Side-chain substitutions in a nanobody directed at an Oceanospirillales thymidylate kinase

A surface that mixes aliphatic side chains, carboxylates and exposed backbone poses a chemical problem: a binder must cover the nonpolar groups without stripping water from polar groups that it cannot partner. The site studied here, on thymidylate kinase from Oceanospirillales, spread such a mixture across strands, a helix and a terminal loop. All structures and outcomes came from computational prediction, and none was confirmed by experiment.

The target sequence, possibly a single domain, was: MEYAKLQSMVDCHQVREGLLKISETGNGWAVVVEDLSGHQFPLTDQHGHEKLYHSLDNATGVLKKLGVIQINVVESF

The starting nanobody (VHH) was: QVQLVESGGGLVQPGGSLRLSCAASGRYPIDLSDNWVRQPPGKGLEWVSGITLFGGTTVYADSVEGRFTIIRDNDKKMVYLQMTSLKTEDTAVYYCAKDSSPIPGTLGGLISEGQGTQVTVSS

Predicted structure:
Amino acid sequence: MEYAKLQSMVDCHQVREGLLKISETGNGWAVVVEDLSGHQFPLTDQHGHEKLYHSLDNATGVLKKLGVIQINVVESF
Amino acid sequence: QVQLVESGGGLVQPGGSLRLSCAASGRYPIDLSDNWVRQPPGKGLEWVSGITLFGGTTVYADSVEGRFTIIRDNDKKMVYLQMTSLKTEDTAVYYCAKDSSPIPGTLGGLISEGQGTQVTVSS
Repeated sequence: MEYAKLQSMVDCHQVREGLLKISETGNGWAVVVEDLSGHQFPLTDQHGHEKLYHSLDNATGVLKKLGVIQINVVESF
Repeated sequence: QVQLVESGGGLVQPGGSLRLSCAASGRYPIDLSDNWVRQPPGKGLEWVSGITLFGGTTVYADSVEGRFTIIRDNDKKMVYLQMTSLKTEDTAVYYCAKDSSPIPGTLGGLISEGQGTQVTVSS
């Protein structure tokens, strides 16, 4: 889902939390928004490619700019 | 729902160095502090060092200041404790811990800690 669409979800109070996940390839942090029903929407470009951030601080900043209040990290060993 | 795993402990001579590592698994709030605590033989938990989420402000117990360095790698989401000039009194099981307290070292807001890694400093 593109940034503008995620911003619209936040502005309409449809977001439960933001999630920060290491990508499956390990090449960066994925930004994910979870709606009130538990459906997850990763941040993508306009072509549906997942946006990855080099650092956790950068990825956290994206969720803060969207106005997401509750931010959780999801890790796997 | 967070699990922590420490590694990097071992047997070293006085004056030696070790680097401890902490890995996390599960779902947890981004705004937790990262801490190292230790349990010397036959004693209770003693706070060693902490680092804040943003700005990376580091805090140390007086007994380790100048010898130990806490490091957070935001790219890999790893926390380290670089120990140098080790002394026999540093012998303990070392734990990493996440804490909801905005001030490291209180331990009153401890969310989780790992199983620990043994550090033994002996001649």

Residues are numbered sequentially along each chain, not by an antibody convention. In the starting model, binder Gly26, Tyr28 and Ile30 made backbone-to-backbone hydrogen bonds with target Glu75, Val73 and Ile71, respectively. Binder Arg27 formed salt bridges with target Glu17 and Glu34, while binder Phe54 rested on target Thr60 and Lys64. Each candidate was built from, and compared with, the best design so far, termed the working design.

The candidate P29M/L32F was predicted to be strongly destabilizing for binding. Binder Pro29 had only grazed target Ile71 and Asn72, and binder Leu32 had made no lasting contact, yet the substituted nanobody could not be placed reliably. Lost contacts hardly explained this. A change in loop shape was plausible, although neither substitution could be singled out.

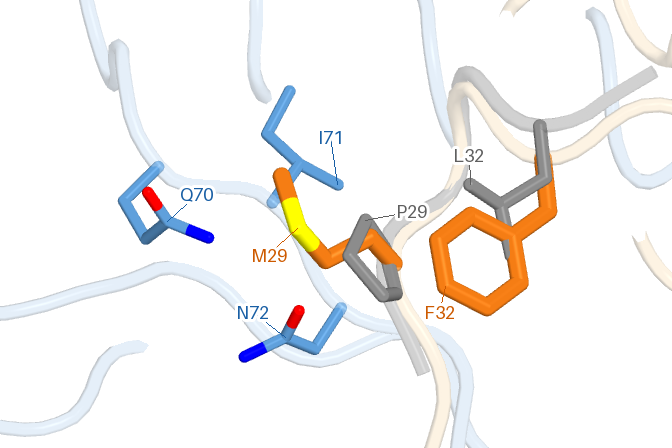
P29M/L32F is shown near target Gln70, Ile71 and Asn72, with old side chains in gray, new ones in orange and target residues in blue. Each close-up shows one of several predicted models, with close polar atoms joined by dashes; the text goes by what most predictions agree on, which may be fewer bonds.

With G26Y/F54Q, the model indicated a binder likely looser than the working design. The backbone bond from Gly26 to target Glu75 and the packing of Phe54 on target Thr60 and Lys64 gave way to an uncertain arrangement. Either added bulk at position 26 or added polarity at position 54 could have been responsible.

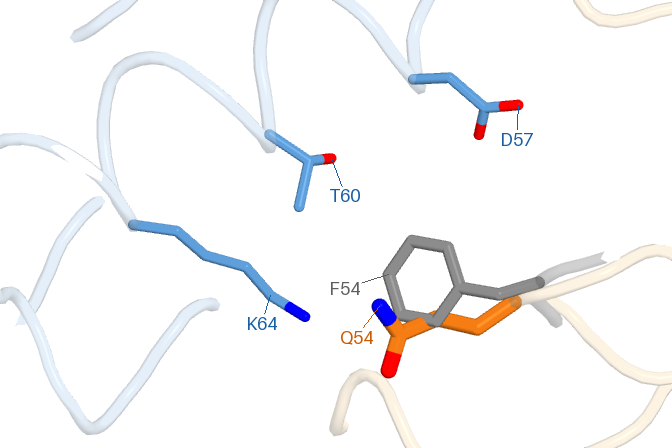
F54Q is shown near target Asp57, Thr60 and Lys64, with the candidate superimposed on the earlier design's pose.

Taken as a pair, I30V/S33T was predicted to bind more tightly, and it became the working design. Binder Val30, one carbon smaller than isoleucine, no longer reached target Leu20, but it kept the packing against Leu56, Ile71 and Val73 and the backbone bond to Ile71. Binder position 33 had no consistent contact before or after, whereas binder Leu53 newly settled against target Leu56. A smaller branched residue may have fitted this nonpolar patch more comfortably, but its contribution was not separated from that of Thr33.

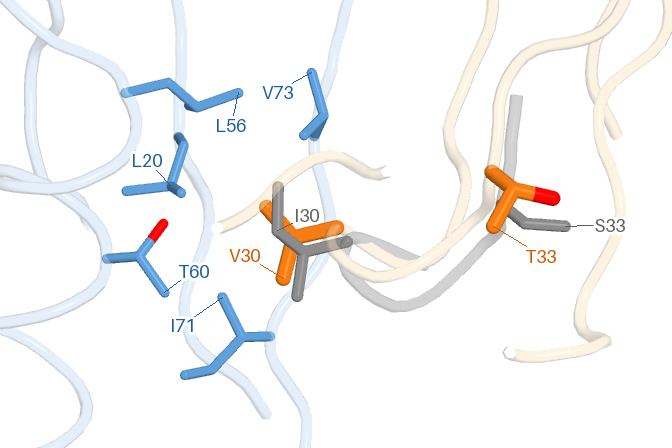
I30V/S33T is shown with target Leu20, Leu56, Thr60, Ile71 and Val73.

Set against this new working design, P29K/V30I bound more weakly in the prediction. Binder Lys29 replaced proline's glancing contacts with a backbone hydrogen bond to target Asn72, and binder Ile30 had the same partners as valine. The contacts therefore did not explain the decline, which could have reflected the loss of proline's rigidity, the larger residue at position 30, or both.

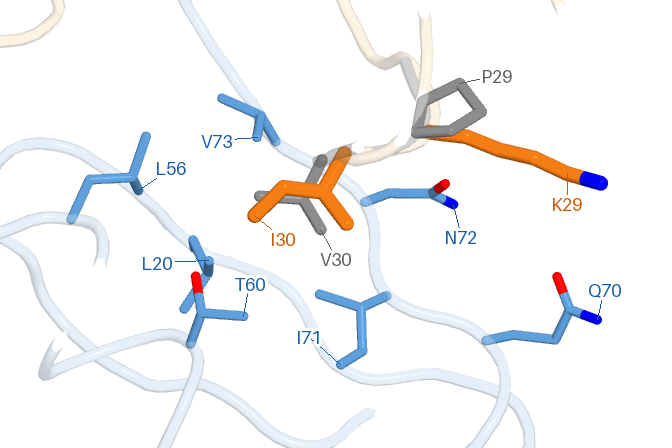
P29K/V30I is shown with target Leu56, Ile71, Asn72, Val73 and their neighbors.

The substitution P29A was computed to destabilize binding severely. The light contact of binder Pro29 with target Ile71 and Asn72 was succeeded by a complex with no dependable geometry. Because this substitution stood alone, it showed that the proline mattered in the model. Its ring restricts backbone rotation and may have held the flanking residues in register with the target strand.

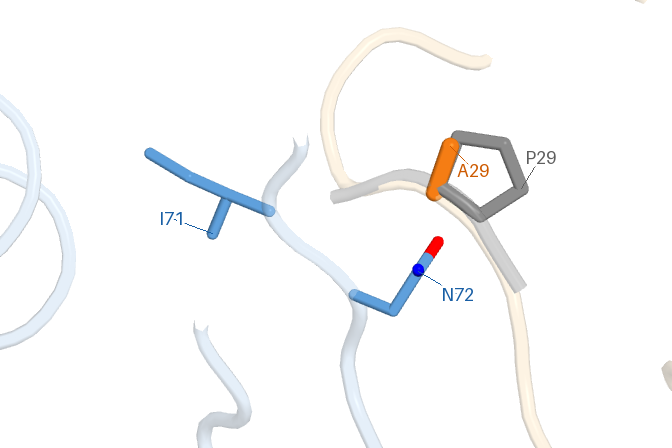
P29A is shown beside target Ile71 and Asn72.

For Y28H, the prediction was a binder likely looser than the working design. Like tyrosine, binder His28 bonded to the backbone of target Val73, lay against Val73 and Glu75, and hydrogen-bonded to Glu75. Binder Lys77 even gained a hydrogen bond to target Ser76, and binder Lys98 a salt bridge to target Glu75. These contacts left the result unexplained, though the smaller ring may have covered the strand less fully.

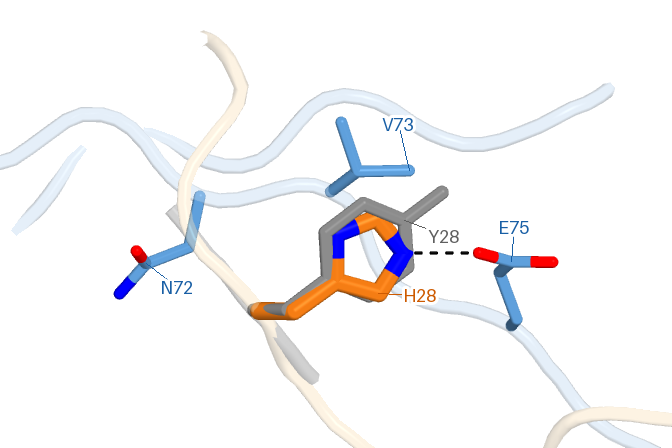
Y28H is shown with target Asn72, Val73 and Glu75.

Taken alone, V30T was expected to bind far less tightly. Binder Val30 had sat among target Leu56, Ile71 and Val73, whereas the threonine candidate had no well-defined placement. Threonine is close to valine in shape but exchanges a methyl group for a hydroxyl, so the probable cost was the burial of a polar group among hydrocarbon side chains.

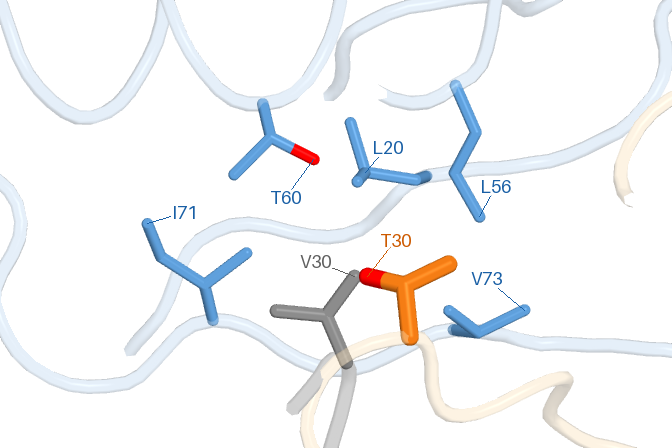
V30T is shown among target Leu20, Leu56, Thr60, Ile71 and Val73, with the candidate overlaid on the earlier design's pose.

Relative to the working design, Y28N/P29E had much weaker predicted binding. Binder Tyr28 had engaged target Val73 and Glu75, with the adjacent proline brushing target Ile71 and Asn72, but no trustworthy complex emerged after substitution. An aromatic surface and a backbone constraint had been removed together, and their effects could not be apportioned.

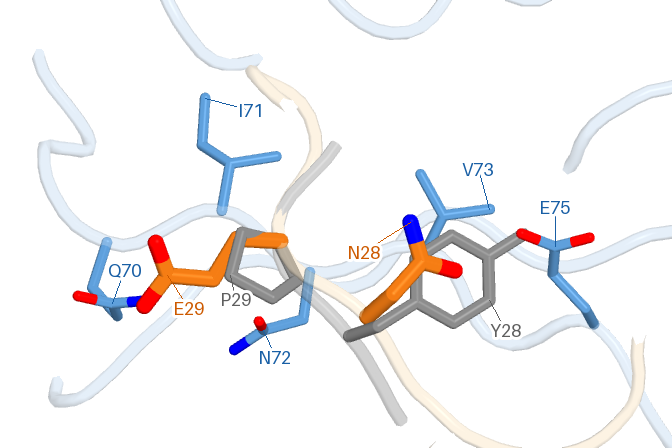
Y28N/P29E is shown along target Gln70, Ile71, Asn72, Val73 and Glu75.

The model judged V30K/L53F highly destabilizing for binding. Both original binder residues had leaned on target Leu56, with valine also meeting target Ile71 and Val73, and the candidate found no convincing position. A charge in this nonpolar patch would plausibly be costly, in keeping with V30T, although the bulkier Phe53 may also have contributed.

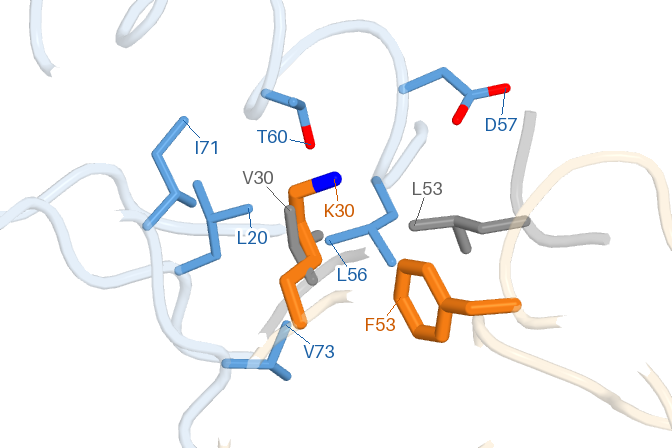
V30K/L53F is shown with target Leu20, Leu56, Asp57, Thr60, Ile71 and Val73.

G26W gave a binder that was likely far looser, according to the calculation. Binder Gly26 had bonded to the backbone of target Glu75, but with tryptophan the docking became indeterminate. Glycine permits close approach and unusual backbone angles, and a large indole side chain could have interfered with either.

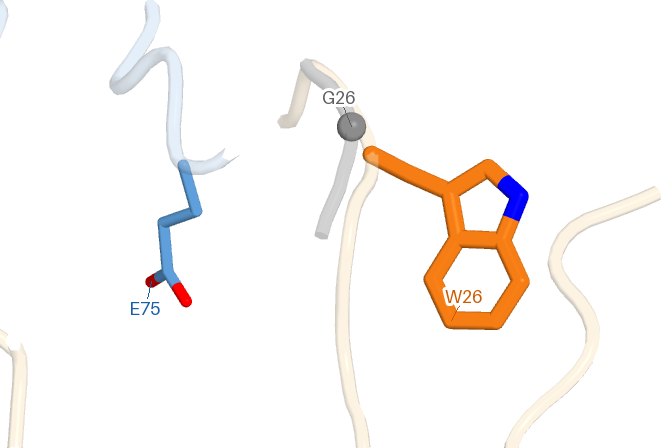
G26W is shown next to target Glu75.

On its own, Y28V was predicted to hold the target much less tightly. Binder Tyr28 had supplied packing and hydrogen bonds to target Val73 and Glu75, whereas no contacts could be assigned securely to valine in this background. A short aliphatic side chain presumably lacked the reach and polar tip of the phenol.

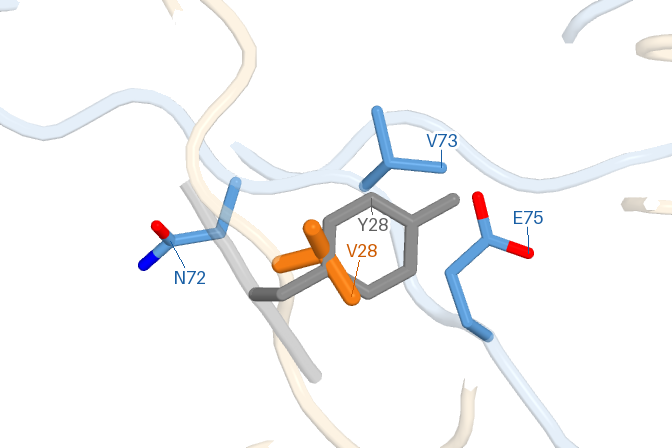
Y28V is shown with target Asn72, Val73 and Glu75.

Compared with the working design, F54L bound more tightly in the model and was carried forward. Binder Phe54 had by then been resting on target Asp57 and Thr60, and leucine kept both while also reaching target Leu56. Elsewhere, binder Arg72 gained a salt bridge to target Glu75, and binder Asn74 packed against target Trp29. Leucine may have followed the helix surface better than a flat ring, though the benefit could also have come from these distant adjustments.

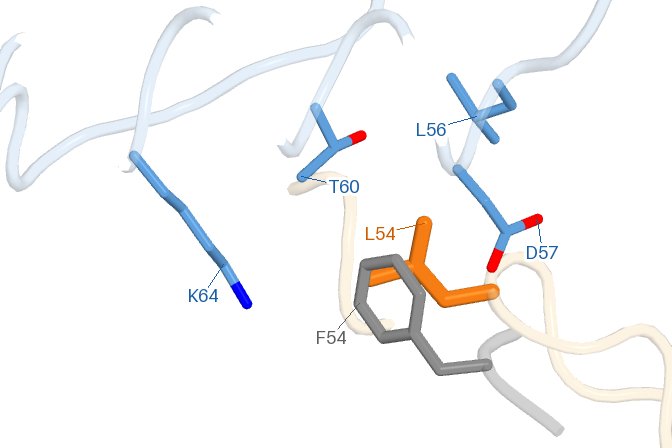
F54L is shown against target Leu56, Asp57, Thr60 and Lys64.

The computed effect of G26F/L53D was a large destabilization of binding. The nanobody adopted a different pose, in which Phe26 merely brushed target Asn27, in place of glycine's backbone bond to target Glu75. Binder Asp53 skimmed target Asn58, whereas leucine had lain near target Leu56 and Asp57. Losing glycine was a plausible cause, as was repulsion between the new carboxylate and target Asp57.

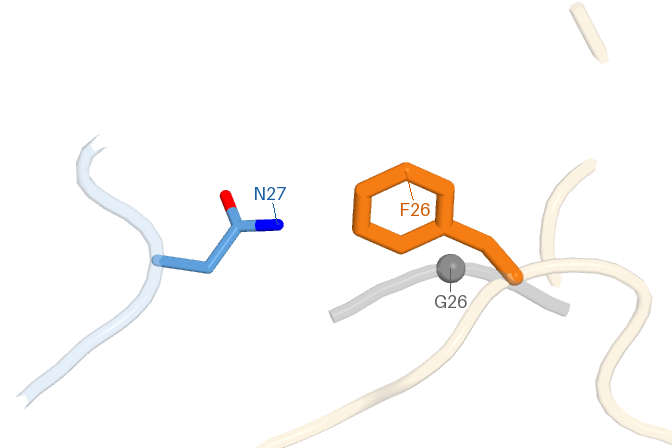
G26F is shown near target Asn27, with the earlier binder superimposed on the new pose.

With L53I, the prediction was a binder likely tighter than the working design, which it therefore replaced. Binder Leu53 had made marginal contact with target Leu56 and Asp57, and isoleucine grazed only Leu56. Binder Leu54 also lost its packing on that target leucine. The contacts thus offered no explanation, although branching nearer the backbone may have favored a suitable loop conformation.

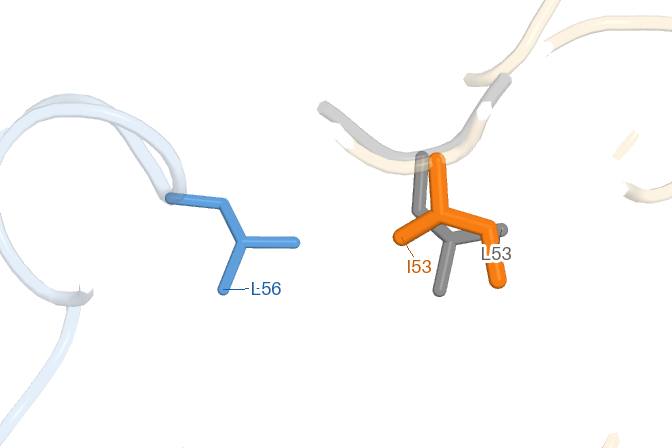
L53I is shown beside target Leu56.

In isolation, G26L was expected to bind much less tightly. The backbone bond from binder position 26 to target Glu75 could no longer be assessed, because the whole placement was uncertain. Since an aliphatic residue fared as poorly as tryptophan, the position appeared to need glycine's small size or conformational freedom.

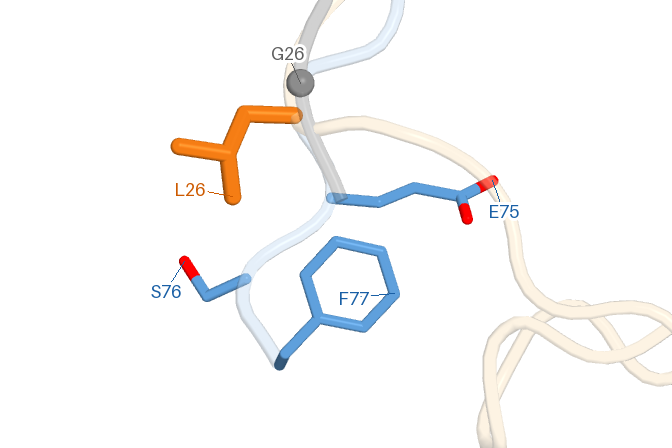
G26L is shown with target Glu75, Ser76 and Phe77.

Against the working design, Y28V/L54N showed far weaker modelled binding. Binder Val28 kept the backbone bond to target Val73 and still touched Glu75, but lost tyrosine's packing on the former and hydrogen bond to the latter. Binder Asn54 exchanged packing on target Asp57 and Thr60 for a hydrogen bond to Asp57, while binder Gly55 lost its own bond to that residue. Binder Ile53 reached target Val73, and binder Lys77 moved from target Ile22 to Ser76. The new contacts apparently did not compensate for those surrendered.

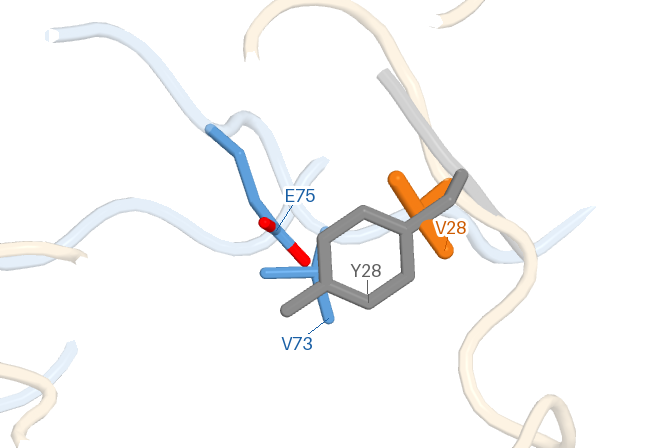
Y28V is shown beside target Val73 and Glu75.

P29M/L54F was predicted to be markedly destabilizing for binding. Binder Pro29 had skirted target Ile71 and Asn72, and binder Leu54 had covered target Asp57 and Thr60, but the candidate yielded no credible complex. Phenylalanine had been compatible with a defined pose in earlier designs, so the loss of proline was the likelier main cause, although this pair could not establish that.

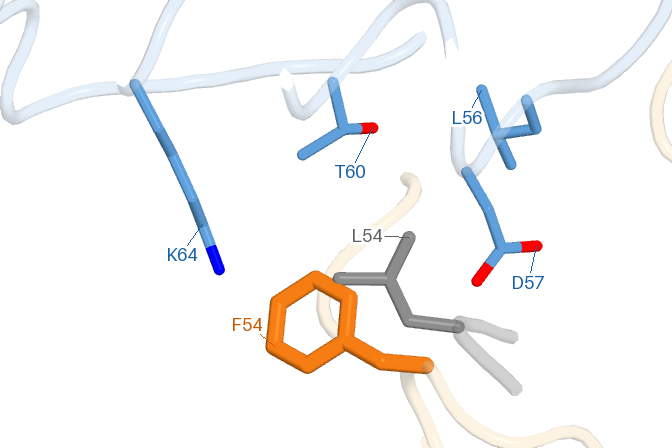
L54F is shown near target Leu56, Asp57, Thr60 and Lys64, with the candidate placed on the earlier design's pose.

Taken alone in the working design that now carried Ile53 and Leu54, Y28V was predicted to bind less tightly. Binder Val28 retained the backbone bond to target Val73 and contact with Glu75, but again gave up the packing on Val73 and the hydrogen bond to Glu75. Binder Ala24 and Lys98 gained contacts with target Glu75, and binder Leu54 with target Leu56, while binder Ser25 lost target Ser76. The penalty was milder than for the same single substitution earlier, suggesting that its size depended on the surrounding sequence.

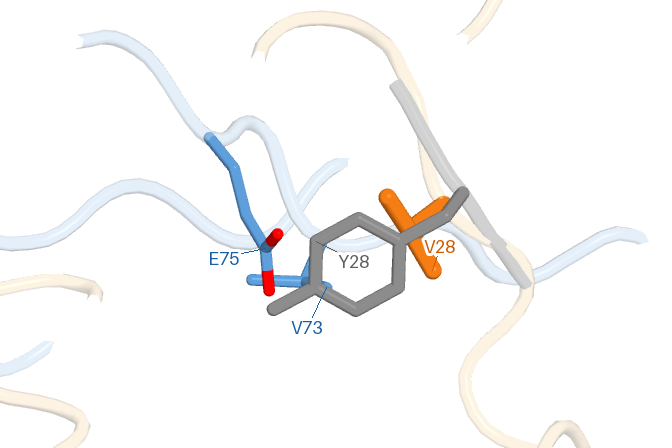
Y28V is shown with target Val73 and Glu75.

The best design overall carried I30V/S33T/L53I/F54L. Its predicted binding was far better than that of the starting nanobody, and its interface was modelled with moderate confidence.

Its sequence was: QVQLVESGGGLVQPGGSLRLSCAASGRYPVDLTDNWVRQPPGKGLEWVSGITILGGTTVYADSVEGRFTIIRDNDKKMVYLQMTSLKTEDTAVYYCAKDSSPIPGTLGGLISEGQGTQVTVSS

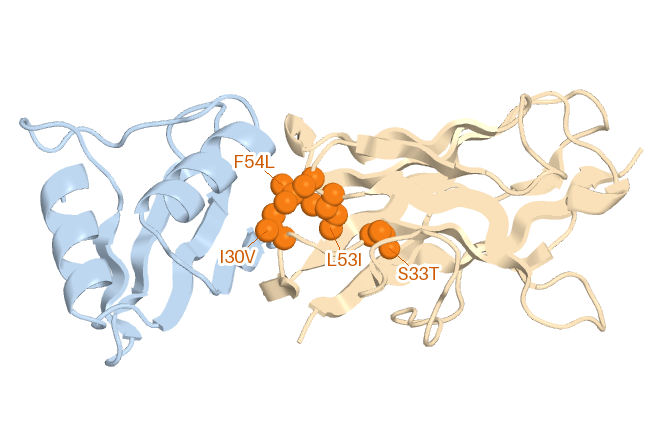
The final complex is shown with the target in pale blue, the binder in pale orange and the side chains that differ from the start as orange spheres.

The predictions favored a binder that paired its backbone with target Ile71, Val73 and Glu75 through positions 30, 28 and 26. Within that binder segment they preferred glycine at 26, tyrosine at 28 for packing and hydrogen bonding, and proline at 29, probably for loop shape. Position 30 suited a compact nonpolar side chain, with valine lying among target Leu56, Ile71 and Val73. Facing the target helix, isoleucine was preferred to leucine at binder position 53, and leucine to phenylalanine at 54.

Around this core, binder Arg27 paired with target Glu17 and Glu34, binder Arg72 paired with target Glu75, and binder Val5, Ala23 and Ser25 lay against target Phe77. These positions were never varied, and binder Thr33 was never tested alone. The predictions argued against bulk at 26, smaller residues at 28, replacement of Pro29 and polarity at 30. Polar residues at 53 and 54 also fared poorly, though only ever alongside other substitutions. An added hydrogen bond or salt bridge was not in itself a sign of tighter predicted binding.